The target is the CRISPR-associated endoribonuclease Cas2.

Target sequence: MDLNGYRIMWLFVFFDLPTETKKDRRNASQFRGNLLKDGFSMMQFSVYIRHCASSESADVHEKRIHQLLPPMGKVSILRITDKQFGNIMNFWGKAEVPKAPQPTQLELF

Starting binder: MKEKEEPIEIKDQFLSIEPEDDEDVSLSKSFNGASVKFRHKGESFALRLIKEGNGDFSVYLYRIKQ

Predicted complex (target, then binder):
Amino acid sequence: MDLNGYRIMWLFVFFDLPTETKKDRRNASQFRGNLLKDGFSMMQFSVYIRHCASSESADVHEKRIHQLLPPMGKVSILRITDKQFGNIMNFWGKAEVPKAPQPTQLELF
Amino acid sequence: MKEKEEPIEIKDQFLSIEPEDDEDVSLSKSFNGASVKFRHKGESFALRLIKEGNGDFSVYLYRIKQ
């Protein structure tokens, strides 16, 4: 039996999108907007983060990002456990607090 | 130092990385960028977001060799 389905996960989205043309900038803006609509929060420019209540939830949102990719550029996703995220937060201390608030569990359903 | 970073070309538009469960993941971030170091299948890697001179950000992947 695999209990990983109940594991809290975090998704970090890093992206490198072209901005040279007006179409490129519009595509990048739409991608950022789509991330926000899907419950991601900006941690810093080009880095977005989302709390996921389970591995299944993380799979859903990762698939959603794949479906929403802009025509050009690169998108990298890092999926880490809540334990790994907590270790990062302790190391950061109070000097570099992520900008993304932790969403309520109800938002993940 | 015994660590050397070897760049790896990110060929696909979409890359998904899940570090090994019990390995530490380190994140360094600043106004100008971010760096995530992690382990996968016994090897160490760094994913870096770097602010370029024109203000845009680029993503790079490196293998960390010992």

All structures and binding changes described here are computed predictions, not experimental observations.

The first candidate carries P19N, replacing a proline in the binder's second strand that rests against target Leu78 and Ile80. The prediction is a far worse binder than the starting design, which remains the reference. No reliable bound arrangement emerges, plausibly because a polar amide suits this hydrophobic patch poorly.

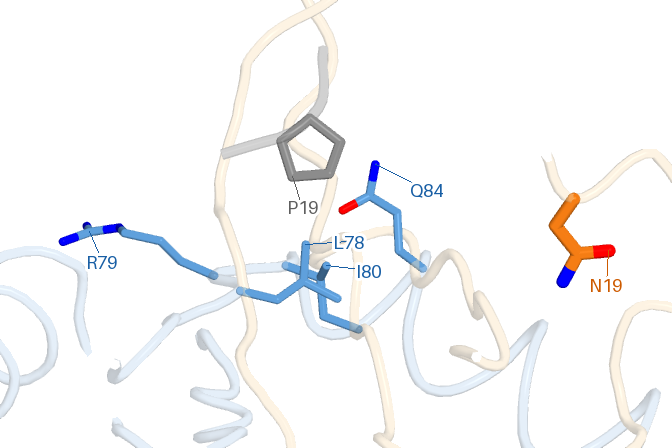
P19N overlaid on the reference pose, with the old side chain gray, the new one orange, and target Leu78, Arg79, Ile80 and Gln84 blue. In every panel, a dashed line is a polar contact in that particular model; the text counts only contacts that most of the models share.

I17L alters a residue that touches target Leu78 and pairs its backbone with target Ile77 and Arg79. Once it is made, the modelled interaction is preserved. Leucine keeps the backbone hydrogen bonds, which may matter more than the lost Leu78 contact and the lost salt bridge from binder Glu18 to target Arg79. The reference stands.

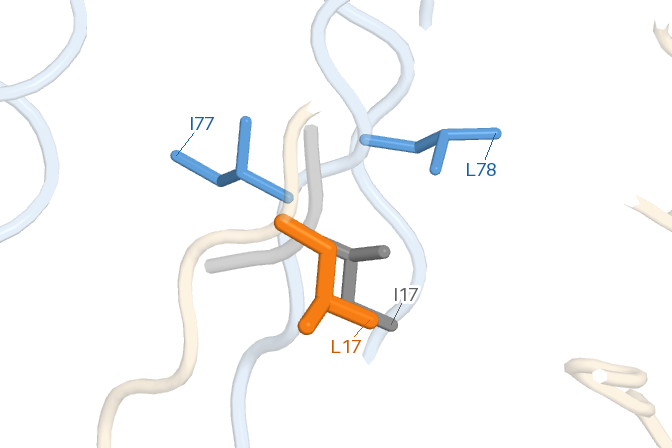
I17L beside target Ile77 and Leu78.

Q13F+D21W changes two loop residues: binder Gln13 hydrogen-bonds to the target backbone at Pro70, Gly73 and Val75, and binder Asp21 forms a salt bridge with target Arg7. With both in place, the candidate is predicted to fall far short of the reference. It cannot be placed with confidence. Losing polar side-chain contacts is a likely cause, though either mutation could be responsible.

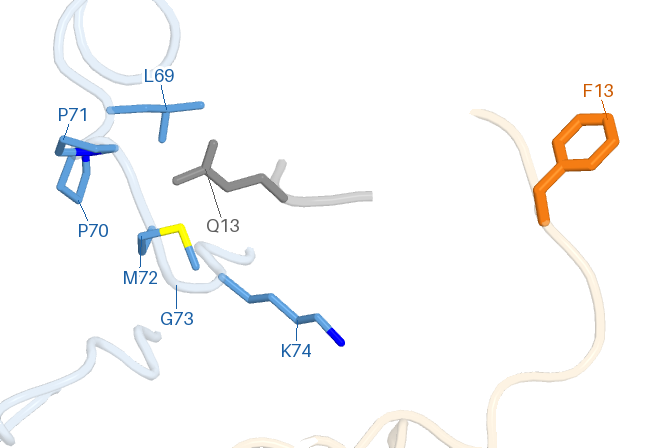
Q13F overlaid on the reference pose, beside target Leu69 through Lys74.

In D12A+L47V, the original aspartate only grazes target Lys74, while the leucine lies against target Phe14. The computed result is a much worse binder, without a dependable pose. Valine may be too short to reach the ring, but its effect is not isolated.

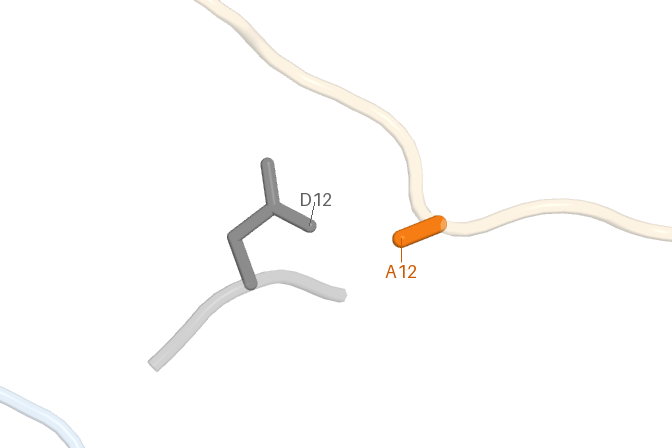
D12A overlaid on the reference pose, with no target residue near enough to draw.

F14H+F57L replaces the binder's own Phe14, which meets target Glu62, His66, Leu69 and Ile77, and its Phe57, which covers target Phe45 and Ser46. Once both are made, the predicted interaction is weakened. Histidine retains only His66 and Leu69, and leucine only Phe45, suggesting that one or both sites need a large hydrophobic ring.

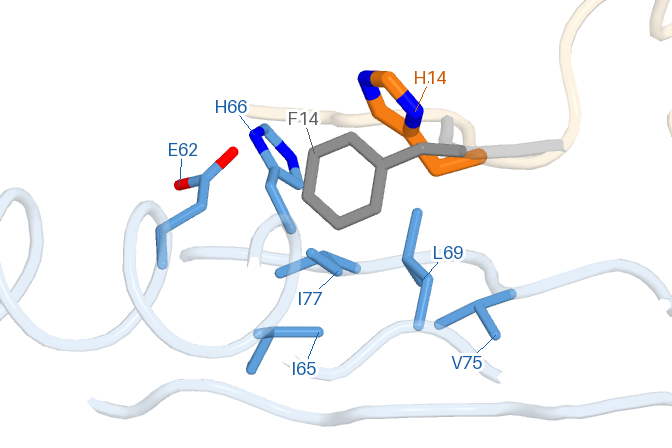
F14H among target Glu62, His66, Leu69 and Ile77.

F14L+L47T removes that same binder Phe14 ring, along with the leucine that touches target Phe14. With this pair, the binder is expected to underperform the reference by a wide margin. The pose is too uncertain to read, although reduced hydrophobic bulk at either site is a reasonable explanation.

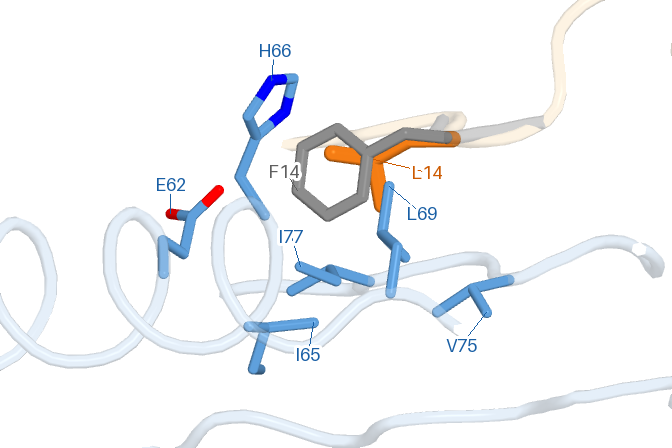
F14L with target Glu62, Ile65, His66, Leu69 and Ile77.

L15F+D24S changes a leucine that touches target Ser76 and pairs with the backbone of target Val75 and Ile77, plus an aspartate that brushes target Asn87. The prediction is essentially no change in binding. Phenylalanine reproduces the leucine's contacts and serine makes no steady ones. Binder Glu18 also reaches target Met9, to no evident benefit, and neither mutation is kept.

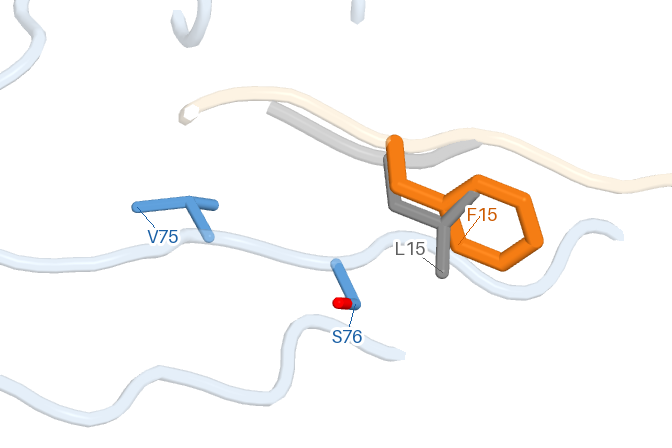
L15F beside target Val75 and Ser76.

P19L+F57Y replaces the proline on target Leu78 and Ile80 and the phenylalanine on target Phe45 and Ser46. Once these mutations are made, the modelled interaction is strengthened, and the candidate becomes the reference. Both residues keep their packing partners, and binder Leu19 adds a backbone hydrogen bond to target Arg79. Unlike proline, leucine has a backbone NH to extend the strand pairing, which may explain the gain, though tyrosine could contribute.

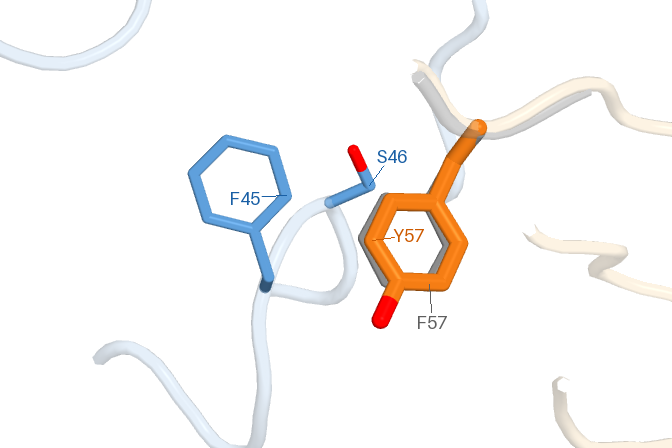
F57Y against target Phe45 and Ser46.

L49A trims a leucine in the fifth strand that contacts target Ser46. With alanine in place, the binder is predicted to outbind the reference and succeeds it. Binder Ala49 now touches target Phe14, and binder Leu27 reaches target Met43, so the smaller side chain may let the sheet settle closer.

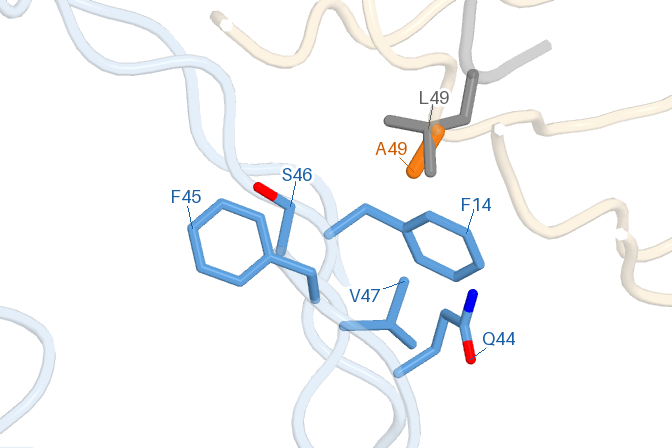
L49A near target Phe14 and Gln44 through Val47.

S58K lengthens a sixth-strand residue that scarcely reaches target Asp16. The computed outcome is unchanged binding, and serine stays. Lysine forms a salt bridge with Asp16, but the cost of taking water away from both charges may cancel the benefit.

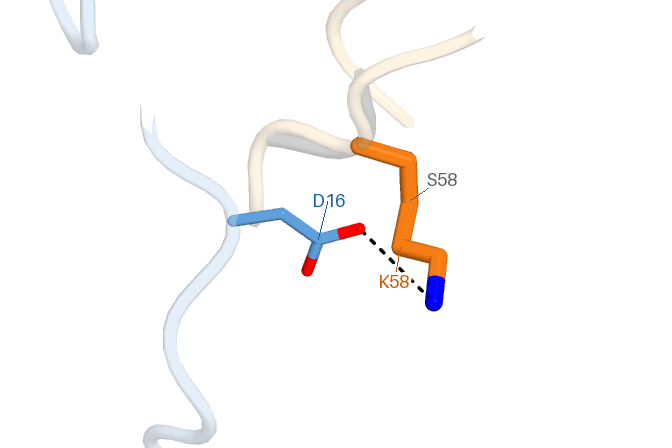
S58K beside target Asp16.

S30M replaces a third-strand serine in marginal contact with target Gln44. After this mutation, the predicted interaction remains as in the reference. Methionine finds no lasting partner, which suggests a peripheral position, and it is not retained.

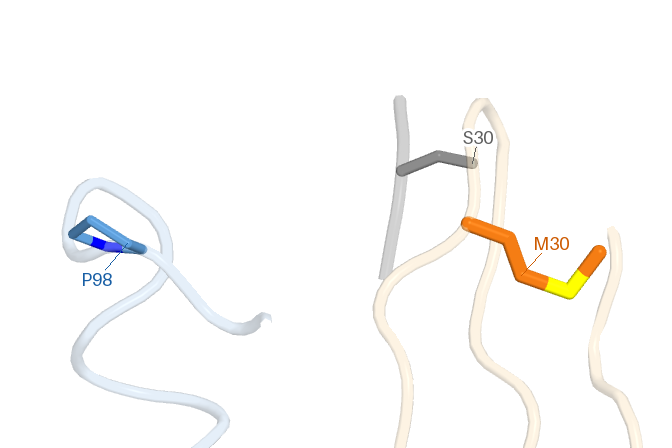
S30M with target Pro98.

A34L+D56R changes a fourth-strand alanine against target Gln44 and a sixth-strand aspartate hydrogen-bonded to target Thr19. With both in place, the binder is expected to outperform the reference, and both are carried forward. Binder Leu34 spans target Phe14, Met43, Gln44 and Trp92, apparently filling a largely hydrophobic hollow. Binder Arg56 forms salt bridges with target Asp16 and Glu20, bonds to the Leu17 backbone and touches Pro18. This candidate alone cannot apportion the gain.

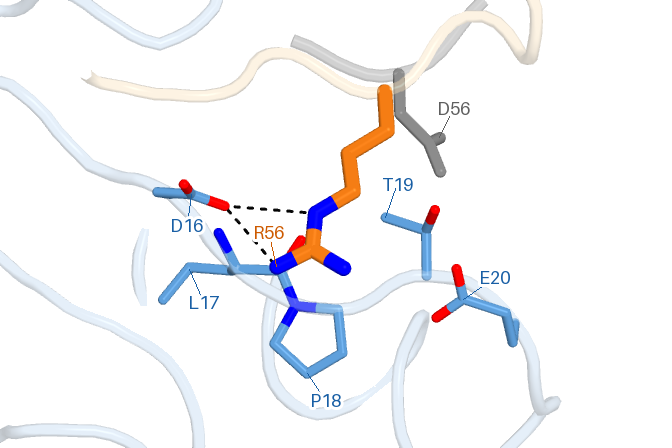
D56R beside target Asp16 through Glu20.

Q13D+L19K puts charges in place of the glutamine bonded to the target's Pro70 and Gly73 backbone and the leucine on target Leu78 and Ile80. The prediction is a far poorer binder, with no trustworthy pose. Aspartate's side chain cannot donate hydrogen bonds to backbone carbonyls, and lysine brings charge to a nonpolar patch; either could account for the loss.

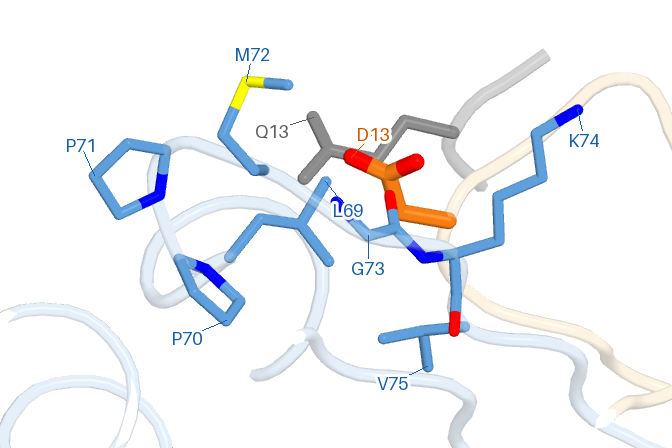
Q13D overlaid on the reference pose, beside target Leu69 through Val75.

L15Y+I17F enlarges two residues of the pairing strand, whose side chains touch target Ser76 and Leu78. Once both are made, the modelled interaction is undermined. Binder Tyr15 leaves Ser76, Phe17 loses its backbone bond to target Arg79, and binder Glu18 loses that arginine too. Despite new contacts elsewhere, the rings probably disturb the strand's fit.

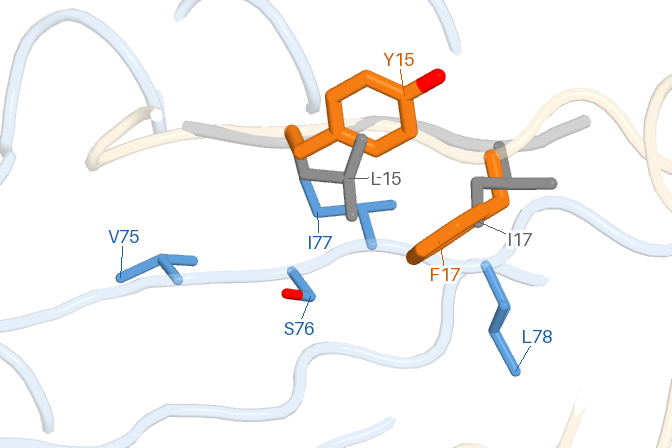
L15Y+I17F along target Val75 through Leu78.

R56L removes the arginine that engages the target loop from Asp16 to Glu20. With leucine there, the binder is predicted to match the reference, which is retained. The new residue touches only target Thr19, and binder Leu34 loses target Trp92. The arginine's salt bridges therefore seem dispensable.

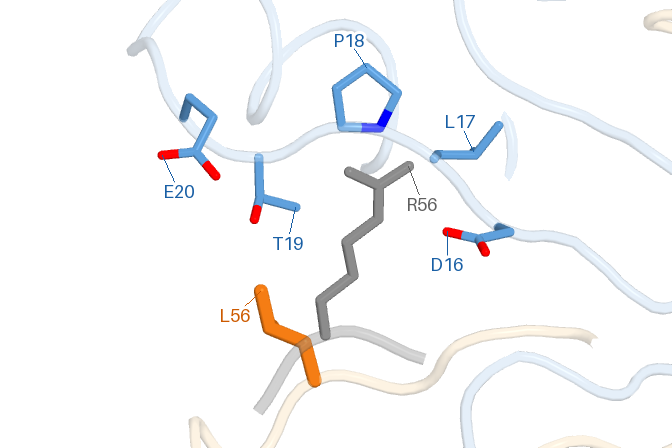
R56L beside target Asp16 through Glu20.

R56E reverses the charge that pairs with target Asp16 and Glu20. The computed result is no appreciable change in binding, so arginine stays. Glutamate hydrogen-bonds to target Thr19, as the original aspartate did. Such tolerance points indirectly to binder Leu34 as the likelier source of the gain from A34L+D56R.

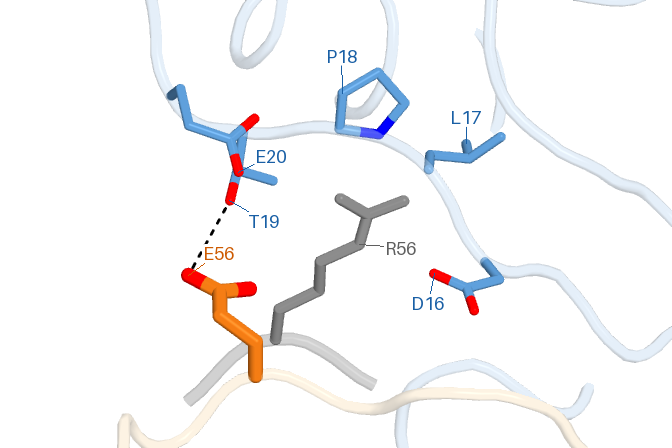
R56E beside target Asp16 through Glu20.

E18K+L27I alters the glutamate paired with target Arg79 and a third-strand leucine on target Ile88 and Trp92. Once both are made, the predicted interaction is maintained, and neither is adopted. Lysine sits near the like charge of Arg79 but gains a possibly compensating salt bridge with target Asp59. Isoleucine keeps the leucine's partners and adds target Met43.

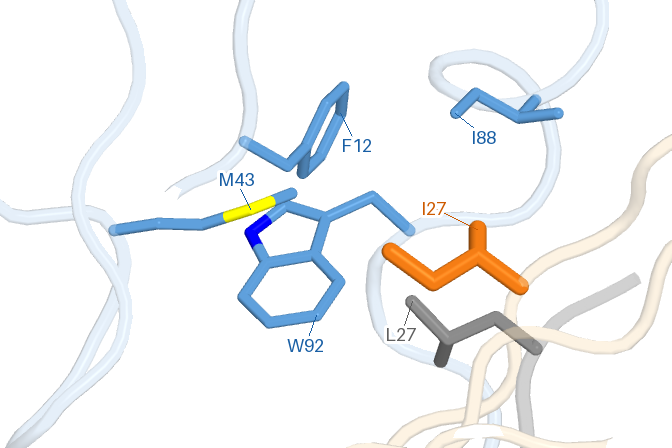
L27I among target Phe12, Met43, Ile88 and Trp92.

E23Y+V59A changes a loop glutamate whose backbone bonds to target Gln84 and a valine nestled against target Phe14, Phe15 and Asp16. With these in place, the binder is expected to trail the reference badly. Both positions keep their backbone hydrogen bonds, but alanine loses the valine's packing, and target Leu78 trades binder Leu19 for Val36 and Leu47. The missing valine is the likelier cause, though it is not tested alone.

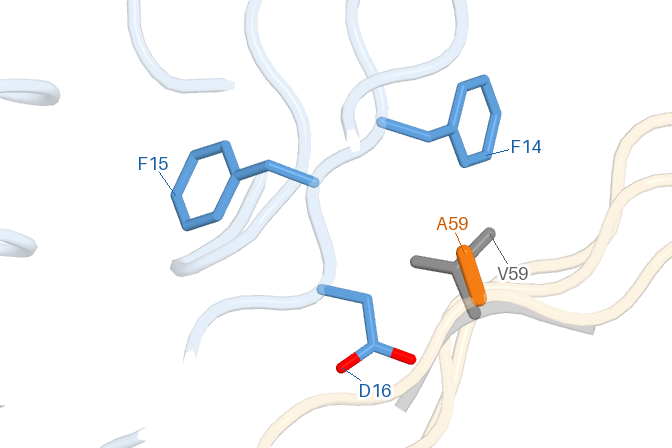
V59A against target Phe14, Phe15 and Asp16.

L27F+S58R replaces the leucine on target Ile88 and Trp92 and the serine near target Asp16. The prediction is about equal binding, so the reference stands. Phenylalanine adds target Phe12 and Met43, and arginine forms a salt bridge with Asp16. Binder Leu34 gains target Val47, while binder Phe38 loses target Leu78. The contacts do not clearly explain why these additions bring no gain.

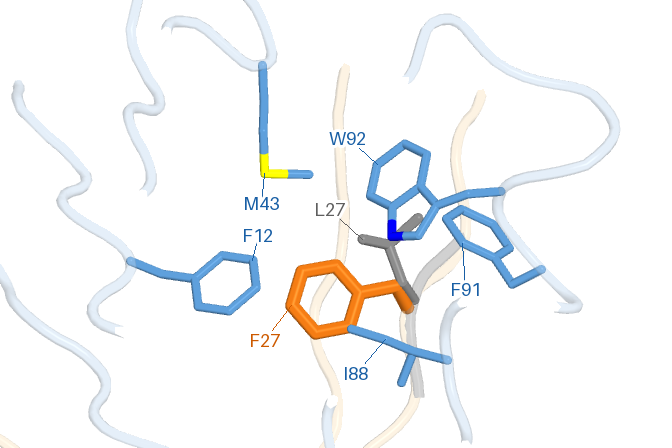
L27F among target Phe12, Met43, Ile88, Phe91 and Trp92.

The best design overall carries P19L+A34L+L49A+D56R+F57Y and is predicted to bind far better than the starting binder.

Its sequence: MKEKEEPIEIKDQFLSIELEDDEDVSLSKSFNGLSVKFRHKGESFALRAIKEGNGRYSVYLYRIKQ

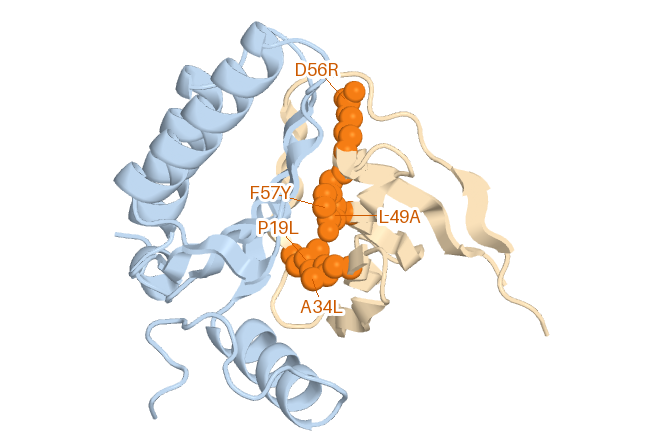
The final complex, with the target pale blue, the binder pale orange, and side chains that differ from the start as orange spheres.

Against Cas2, the predictions favor a binder strand whose positions 15, 17 and 19 pair with the target backbone from Val75 to Arg79. Aliphatic side chains suit it, with leucine at 19 and isoleucine or leucine at 17, although 15 also accepts phenylalanine. Just before them, the favored designs keep a hydrogen-bond donor, Gln13, and a hydrophobic ring, Phe14.

Around target Phe14, the predictions favor closely fitted nonpolar residues: leucine at binder positions 34 and 47, valine at 59 and a small alanine at 49, with an aromatic ring nearby at 57. Position 27 accepts several hydrophobic shapes, while salt bridges from 18, 56 and 58 appear to add little. The changes to avoid, mostly judged from paired mutations, are polar or charged residues at 19, replacement of Gln13, smaller side chains at 14, 47 or 59, and bulky rings at 15 and 17 together.